# An antibody Fv against a halobacterial ASCH domain-containing protein

Target, an ASCH domain-containing protein from Halobacteria: MPVSLDDESRVSIPSSVLTEIAALTRTQSEHVQTELQKITSAGYTPSKFVYKQYGDLKVFRCGDDVRMFGVILENIEVVDEFDHLVILLEVSEHDYQQAGVTKTQAREIQRRFGTIESEDEFWDELEGSVFDYDDITSIFE

Starting Fv: VH: EVQLVQSGAEVKKPGASVKVSCKASGYIPLNDFIHWVRQAPGQGLEWMGRIFYFNGKTNYAQKFQGRVTMTRDTSISTAYMELSRLRSDDTAVYYCARNLRAYWGQGTLVTVSS VL: QSVLTQPPSVSEAPRQRVTISCSGSSSKFGGYRVHWYQQLPGKAPKLLIYYASVRPAGVSDRFSGSKSGTSASLAISGLQSEDEADYYCAAWDSSLSSVVFGGGTKLTVL

Predicted starting complex, target first:
């Protein structure tokens, strides 16, 4: 299937998650970086890289032992710059049963963003920057 | 809402260094970038680089690589830009900006003259 | 090195509409992350438009932005004397891992 320029993705990495990534080993952090680069690569939807899911909670596998937990917002119409956003909620060595996040939390995030009707409201709901491929490449290592 | 307040104007001799500070009046999210941009008299805007506020990772414009150092101190909500081996064509107003999408600092005039 | 090209100046009568172009030389222009800034005389630059078309809160709806291919445009309708300023576009250049500013456009309201 041809890659579409309309499949532009970004990642929101809250400060709590940045702290969790900083606690990883160098090798584990490199695996997280690699997975984030895949997610932000042009022409792919983030759902292509989902390892497991629990309702609205998506899990990405980073090497053998690290998981990223997040929410995927797809086909965002109120934003012209990109089509999809992954909002990270947790990065750890835990499987879902031992993770700090729940599918209830993920559902609430989906609900809040589902009520947004303007691009200004969208940006107001997010903490800090969203990251594209170039940002991911530049903020690690 | 968040204001960036920069340090005051400076006069320097060629060969010296200058360090400009940029203090936020409130919280800077750790996942923001702080950018530095300068403007020589009568000229346009020139990007110097950015710092990722969380971990201090920097990207510098090639023109300034080797002469510029950007740092931050998250405990006092402050970013810094230091430019070394100053020369007369470094005379400019130096601005900081959060994510370039926020309001910019007021600017700091650095004058380099013998 | 990348160049973002803006006309050096534009002028138009009050209450009319003006557009300011910003064009890159290649697909590396980064049209999706184009920003526009207004700089009033003696003042710091102020964000007008981000991500090519988004107006932040507090910016008049007389300002609008658009993009196509290798170029972006800032449009200002209902021109007022307060709009006399320098206008800059900016974009990320992935090949240089850097932000690039256009050369600026001086707007005169006649």
């Amino acid at each position: 299937m041809p890659v579409s320029l309309d499949d532009e993705s970004r990642v929101s990495i809250p400060s709590s998650v940045l702290t969790e990534i900083a606690a990883l080993t160098r090798t584990q952090s490199e695996h997280v970086q690699t997975e984030l680069q895949k997610i932000t690569s042009a022409g792919y939807t983030p759902s292509k890289f989902v390892y497991k899911q629990y309702g609205d909670l998506k899990v990405f596998r980073c090497g053998d032992d690290v998981r990223m937990f997040g929410v995927i917002l797809e086909n965002i119409e109120v934003v012209d710059e990109f089509d999809h956003l992954v909002i990270l909620l947790e990065v750890s060595e835990h499987d879902y049963q031992q993770a700090g996040v729940t599918k209830t939390q993920a559902r609430e995030i989906q609900r809040r963003f589902g009520t947004i009707e303007s691009e200004d409201e969208f940006w107001d709901e997010l903490e800090g920057s969203v990251f594209d491929y170039d940002d991911i490449t530049s903020i690690f290592e | 809402e968040v204001q960036l307040v920069q340090s005051g104007a400076e006069v320097k001799k060629p060969g010296a260094s200058v360090k400009v500070s940029c203090k936020a009046s409130g919280y800077i999210p750790l996942n923001d970038f702080i950018h530095w941009v300068r403007q020589a008299p009568g000229q346009g805007l020139e990007w110097m680089g950015r710092i990722f506020y969380f971990n201090g990772k920097t990207n510098y414009a090639q023109k300034f690589q080797g002469r510029v150092t950007m740092t931050r101190d998250t405990s006092i909500s402050t970013a810094y830009m230091e430019l070394s081996r100053l020369r007369s064509d470094d005379t400019a107003v130096y601005y900081c900006a959060r994510n370039l999408r926020a309001y910019w600092g007021q600017g700091t005039l650095v004058t380099v003259s013998s | 090195q990348s160049v973002l090209t803006q006309p050096p100046s534009v002028s138009e009568a009050p209450r009319q509409r003006v557009t300011i172009s910003c064009s890159g030389s290649s697909s590396k222009f980064g049209g999706y992350r184009v920003h526009w800034y207004q700089q009033l005389p003696g003042k710091a630059p102020k964000l007008l438009i981000y991500y090519a078309s988004v107006r932040p809160a507090g910016v008049s709806d007389r300002f609008s932005g658009s993009k196509s291919g290798t170029s972006a445009s800032l449009a200002i309708s209902g021109l007022q004397s307060e709009d006399e300023a320098d206008y800059y576009c900016a974009a990320w250049d992935s090949s240089l891992s850097s932000v690039v500013f256009g050369g600026g456009t001086k707007l005169t309201v006649l």

Numbering is sequential along each chain. H: and L: mark the antibody's heavy and light chains, and unprefixed residues are the target's. Structures and outcomes alike are computed predictions, not laboratory measurements.

At the outset, H:F33, H:F52 and H:F54 cover a nonpolar patch that includes L18, F131 and I139. Beside it, H:N31 hydrogen-bonds to exposed target backbone, while H:R50 and L:R33 form salt bridges in the acidic stretch from D132 to D135. Each variant is compared with the reference, the best design so far.

## 1. Position H:31

With N to V at position H:31, we expect much weaker binding than the reference's. In CDR-H1, the asparagine hydrogen-bonds to the backbones of I13 and E127 and rests on F131. Valine's side chain cannot make such bonds and touches L18 instead, apparently a poor exchange. The salt bridge from L:R33 to D135 also disappears.

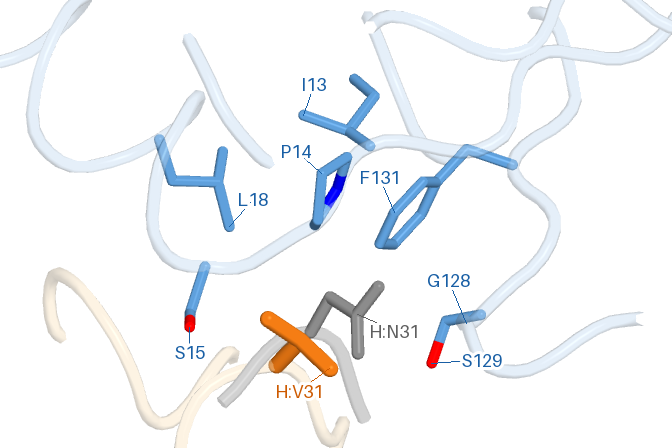
N to V at position H:31 near I13, L18 and F131, with the old side chain gray, the new one orange and target residues blue. Only one of the repeated predictions is pictured each time, with dashes for its possible hydrogen bonds; the text counts only contacts that most of the models share.

## 2. Positions H:57, H:100, L:28 and L:32

Together, K to N at position H:57, L to S at H:100, K to N at L:28 and Y to P at L:32 improve predicted binding. The CDR-H2 lysine lies against S138 and I139, whereas H:N57 hydrogen-bonds to the I139 backbone. H:S100 gains contact with G128, L:P32 gives up E81 and only grazes E8, and L:28 has no lasting contact either way. No replacement can be credited alone, and all four enter the reference.

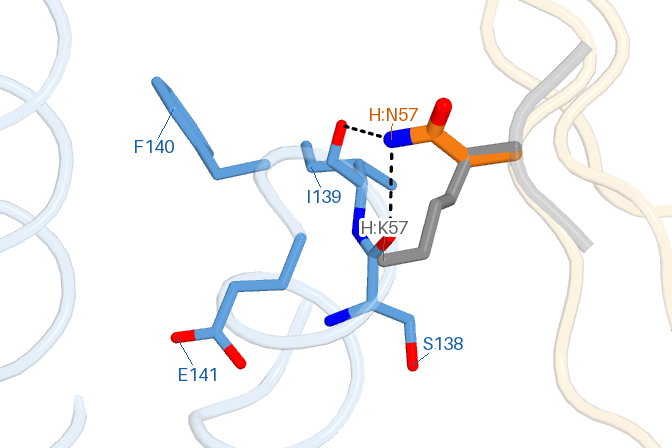
K to N at position H:57, with S138, I139 and E141.

## 3. Position L:51

For Y to F at position L:51, the predicted verdict is a loss. Both rings lie against E81 from CDR-L2, so the contacts do not explain the result. The hydroxyl may simply suit these polar surroundings better.

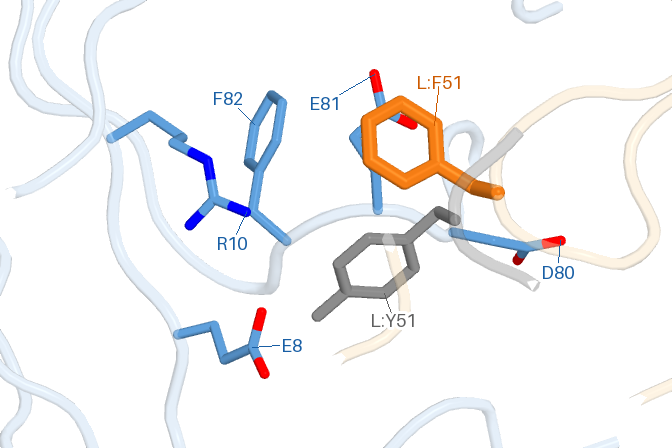
Y to F at position L:51, with R10, D80 and E81.

## 4. Position H:52

F to Y at position H:52 is a probable severe impairment of predicted binding. The CDR-H2 phenylalanine nestles among L18, F131 and I139, while the variant has no reliable placement on the target. The added hydroxyl plausibly finds too little room, or no partner, among these nonpolar side chains.

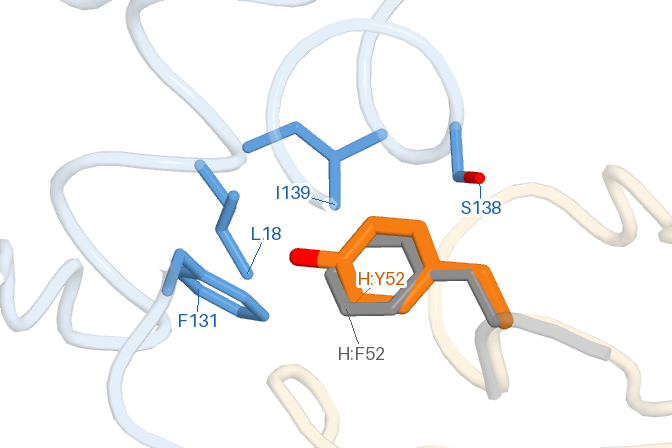
F to Y at position H:52, with L18, F131 and I139.

## 5. Position H:52

With F to L at position H:52, binding is expected to be weaker than the reference's. Leucine keeps F131 and I139 and adds S138, but no longer reaches L18, and H:N57 loses its bond to I139. Taken with the tyrosine result, this suggests a site that needs both the reach and the nonpolar character of phenylalanine.

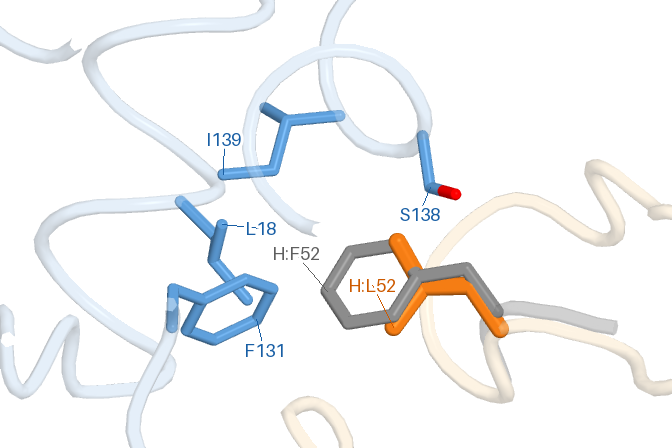
F to L at position H:52, with L18, F131, S138 and I139.

## 6. Positions H:33, H:54, H:59 and L:51

Combining F to L at position H:33, F to I at H:54, N to T at H:59 and Y to F at L:51 greatly weakens predicted binding. In the reference, H:F33 and H:F54 cover the nonpolar patch, H:N59 bonds to S138 and L:Y51 meets E81. The variant's binding mode is uncertain. Removing two rings from the patch may contribute, but only the L:51 replacement has been tried alone.

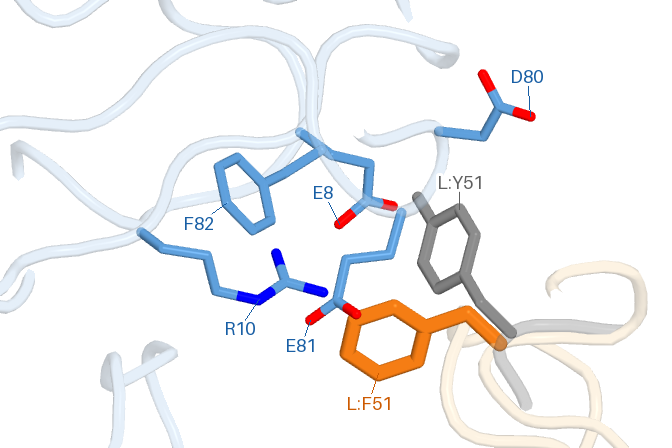
Y to F at position L:51, overlaid on the reference pose, with R10, D80 and E81.

## 7. Position H:31

The predicted verdict on N to Y at position H:31 is a large loss. Tyrosine hydrogen-bonds to S15 and lies against G128, but forfeits the bonds to the I13 and E127 backbones. Neighboring H:L30 and H:D32 lose contacts too, suggesting that the bulky ring unsettles the loop.

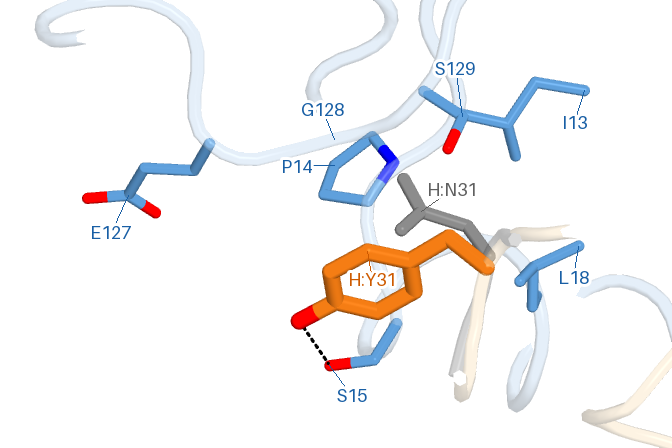
N to Y at position H:31, with I13, S15, E127 and G128.

## 8. Position H:31

N to S at position H:31 is a probable impairment in the model. Serine retains the bond to the I13 backbone and the contact with F131, but loses E127. The penalty is milder than with valine or tyrosine, which both lose I13, so a small hydrogen-bonding side chain seems to do part of asparagine's job.

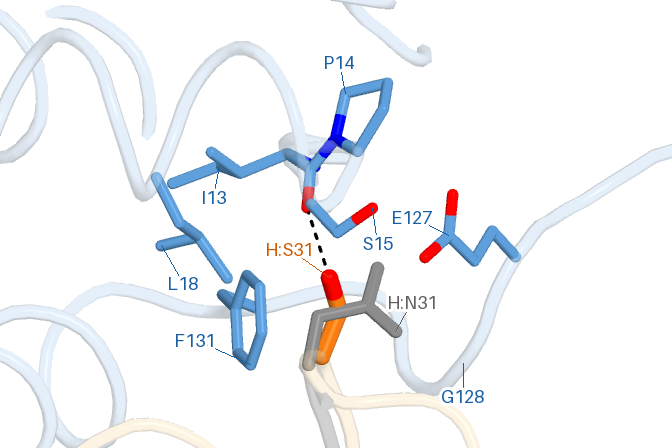
N to S at position H:31, with I13, E127 and F131.

## 9. Position H:33

With F to H at position H:33, we expect stronger binding than the reference's. This CDR-H1 ring lies where nonpolar F131 and I139 meet polar D135 and S138. Histidine lets go of the nonpolar pair, stays against the polar pair and adds a hydrogen bond to S138. H:R50 gains a bond to the D134 backbone, although H:N31 loses its bonds to E127 and S129. A polar ring appears to suit this boundary, and the variant becomes the reference.

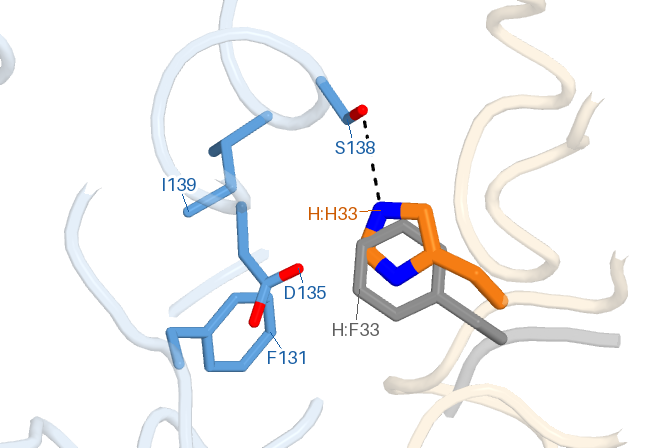
F to H at position H:33, with F131, D135, S138 and I139.

## 10. Position L:92

W to N at position L:92 sharply weakens predicted binding. The CDR-L3 tryptophan rests on D134, and asparagine keeps that contact and even adds a hydrogen bond. However, H:R50 loses both its bond to the D134 backbone and its salt bridge with D135. The large ring may support that neighboring network in a way a small amide cannot.

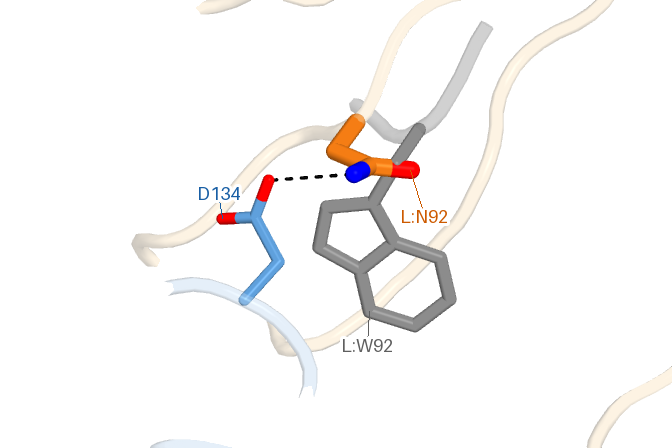
W to N at position L:92, with D134.

## 11. Positions H:31, H:54, H:57 and H:100

For N to T at position H:31, F to L at H:54, N to D at H:57 and S to P at H:100, the predicted verdict is a large loss. In the reference, H:N31, H:N57 and H:S100 hydrogen-bond to I13, S138 and S129 respectively, and H:F54 covers S15, L18 and T19. The variant cannot be placed with confidence. An aspartate near E141 could be repelled, and proline cannot donate a hydrogen bond, but neither effect is isolated.

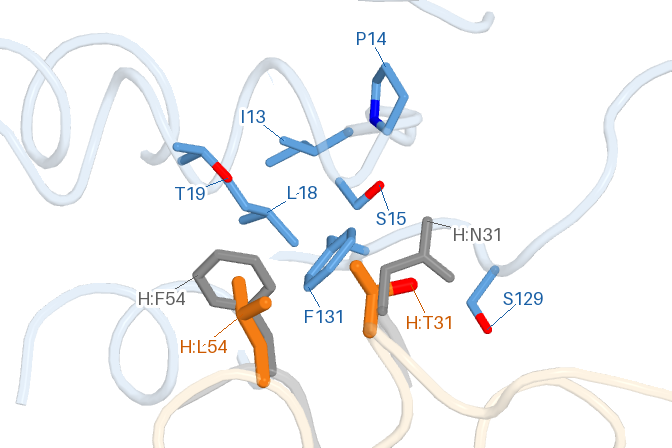
N to T at position H:31 and F to L at H:54, overlaid on the reference pose, with I13, S15, L18 and T19.

## 12. Position L:29

F to I at position L:29 probably leaves predicted binding unchanged. Neither side chain in this CDR-L1 position keeps contact with the target, which may explain the tolerance. The reference retains phenylalanine.

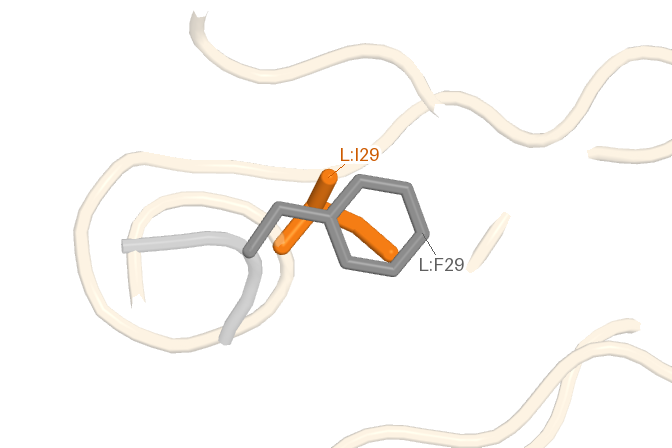
F to I at position L:29, with no target residue close enough to draw.

## 13. Positions H:31, H:32, H:50 and H:54

With N to Y at position H:31, D to L at H:32, R to W at H:50 and F to L at H:54, we expect far weaker binding than the reference's. No dependable pose emerges. The replacements remove the side chains that bond to I13, S129, D134, D135 and S138, and shrink the cover over L18. Tyrosine at H:31 is already costly alone in an earlier reference, so the others' share is unknown.

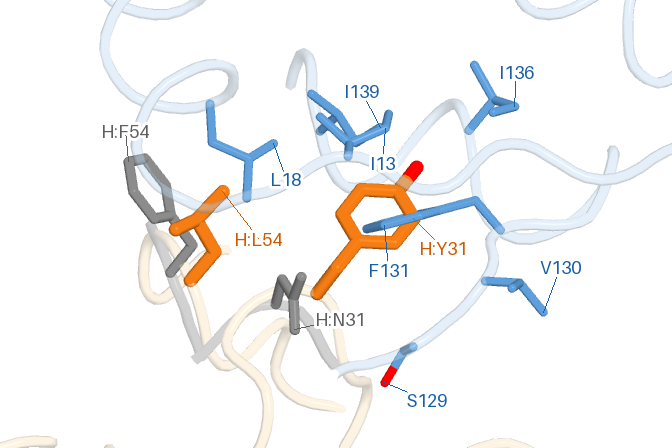
N to Y at position H:31 and F to L at H:54, overlaid on the reference pose, with I13, L18 and F131.

## 14. Positions H:32, H:33, H:57 and L:51

Together, D to E at position H:32, H to K at H:33, N to P at H:57 and Y to E at L:51 greatly weaken predicted binding. The original residues hydrogen-bond to S129, S138, the S138 backbone and D132 respectively, and the variant's new contacts cannot be trusted. Glutamate at L:51 would face acidic E81 and D132, one plausible cause among several.

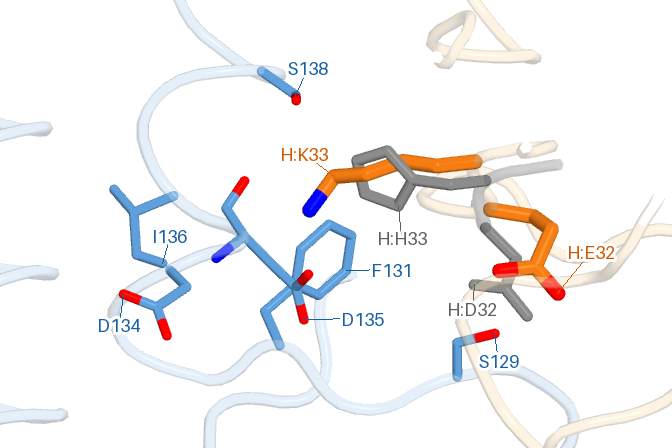
H to K at position H:33 and D to E at H:32, overlaid on the reference pose, with S129, D135 and S138.

## 15. Position H:102

For A to P at position H:102, the predicted verdict is a gain. Neither residue holds a contact with the target, so direct contacts offer no explanation. Proline restricts the backbone and may steady CDR-H3 in a useful shape. This variant becomes the reference.

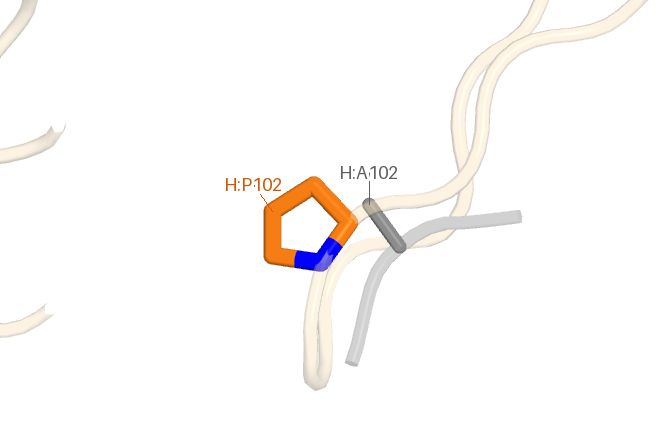
A to P at position H:102, with no target residue close enough to draw.

## 16. Position H:58

T to I at position H:58 is probably neutral for predicted binding. Both side chains merely brush E141 from CDR-H2, so their difference in polarity seems to matter little. Threonine stays.

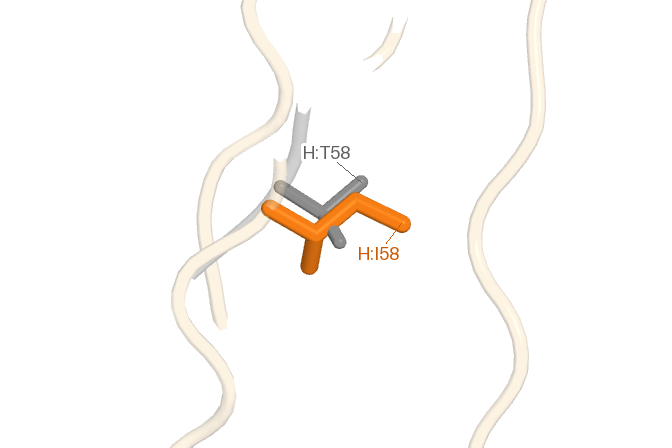
T to I at position H:58, with no target residue close enough to draw.

## The resulting design

The best design is the variant from section 15: VH: EVQLVQSGAEVKKPGASVKVSCKASGYIPLNDHIHWVRQAPGQGLEWMGRIFYFNGNTNYAQKFQGRVTMTRDTSISTAYMELSRLRSDDTAVYYCARNSRPYWGQGTLVTVSS VL: QSVLTQPPSVSEAPRQRVTISCSGSSSNFGGPRVHWYQQLPGKAPKLLIYYASVRPAGVSDRFSGSKSGTSASLAISGLQSEDEADYYCAAWDSSLSSVVFGGGTKLTVL

It carries H:H33, H:N57, H:S100, H:P102, L:N28 and L:P32. Its interface is modelled with confidence, and its predicted binding is far better than the starting Fv's.

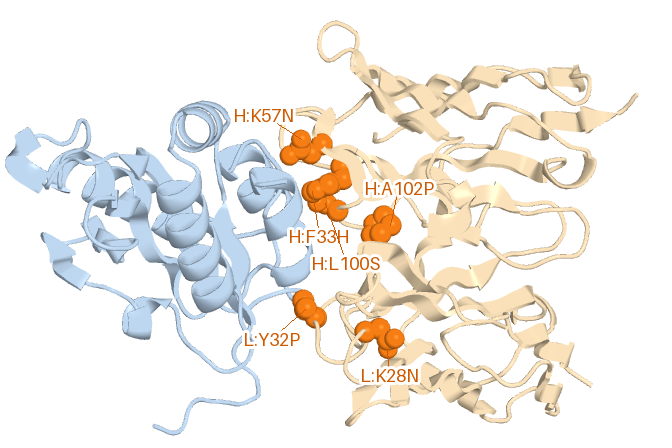
The final complex, with the target pale blue, the binder pale orange and side chains that differ from the start as orange spheres.

## What the target wants

The predictions favor a nonpolar center with a hydrogen-bonding rim. Phenylalanine at H:52 spans L18, F131 and I139, with H:F54 alongside on L18 and T19, though H:54 is never varied alone. At the rim, they favor asparagine at H:31 for the I13 backbone and histidine at H:33 for S138. H:D32 bonds to S129, and H:N55 and H:N57 to the backbone around S138.

The acidic stretch from D132 to D135 is met by H:R50 and L:R33, with tryptophan favored at L:92 and tyrosine at L:51. Away from direct contact, proline is favored at H:102, while L:29 and H:58 tolerate isoleucine.

The predictions argue against a hydroxyl or a shorter side chain at H:52, a nonpolar or bulky one at H:31, and trading the L:92 ring for a small amide. A new hydrogen bond is no assurance of a gain when it comes at the expense of neighboring contacts.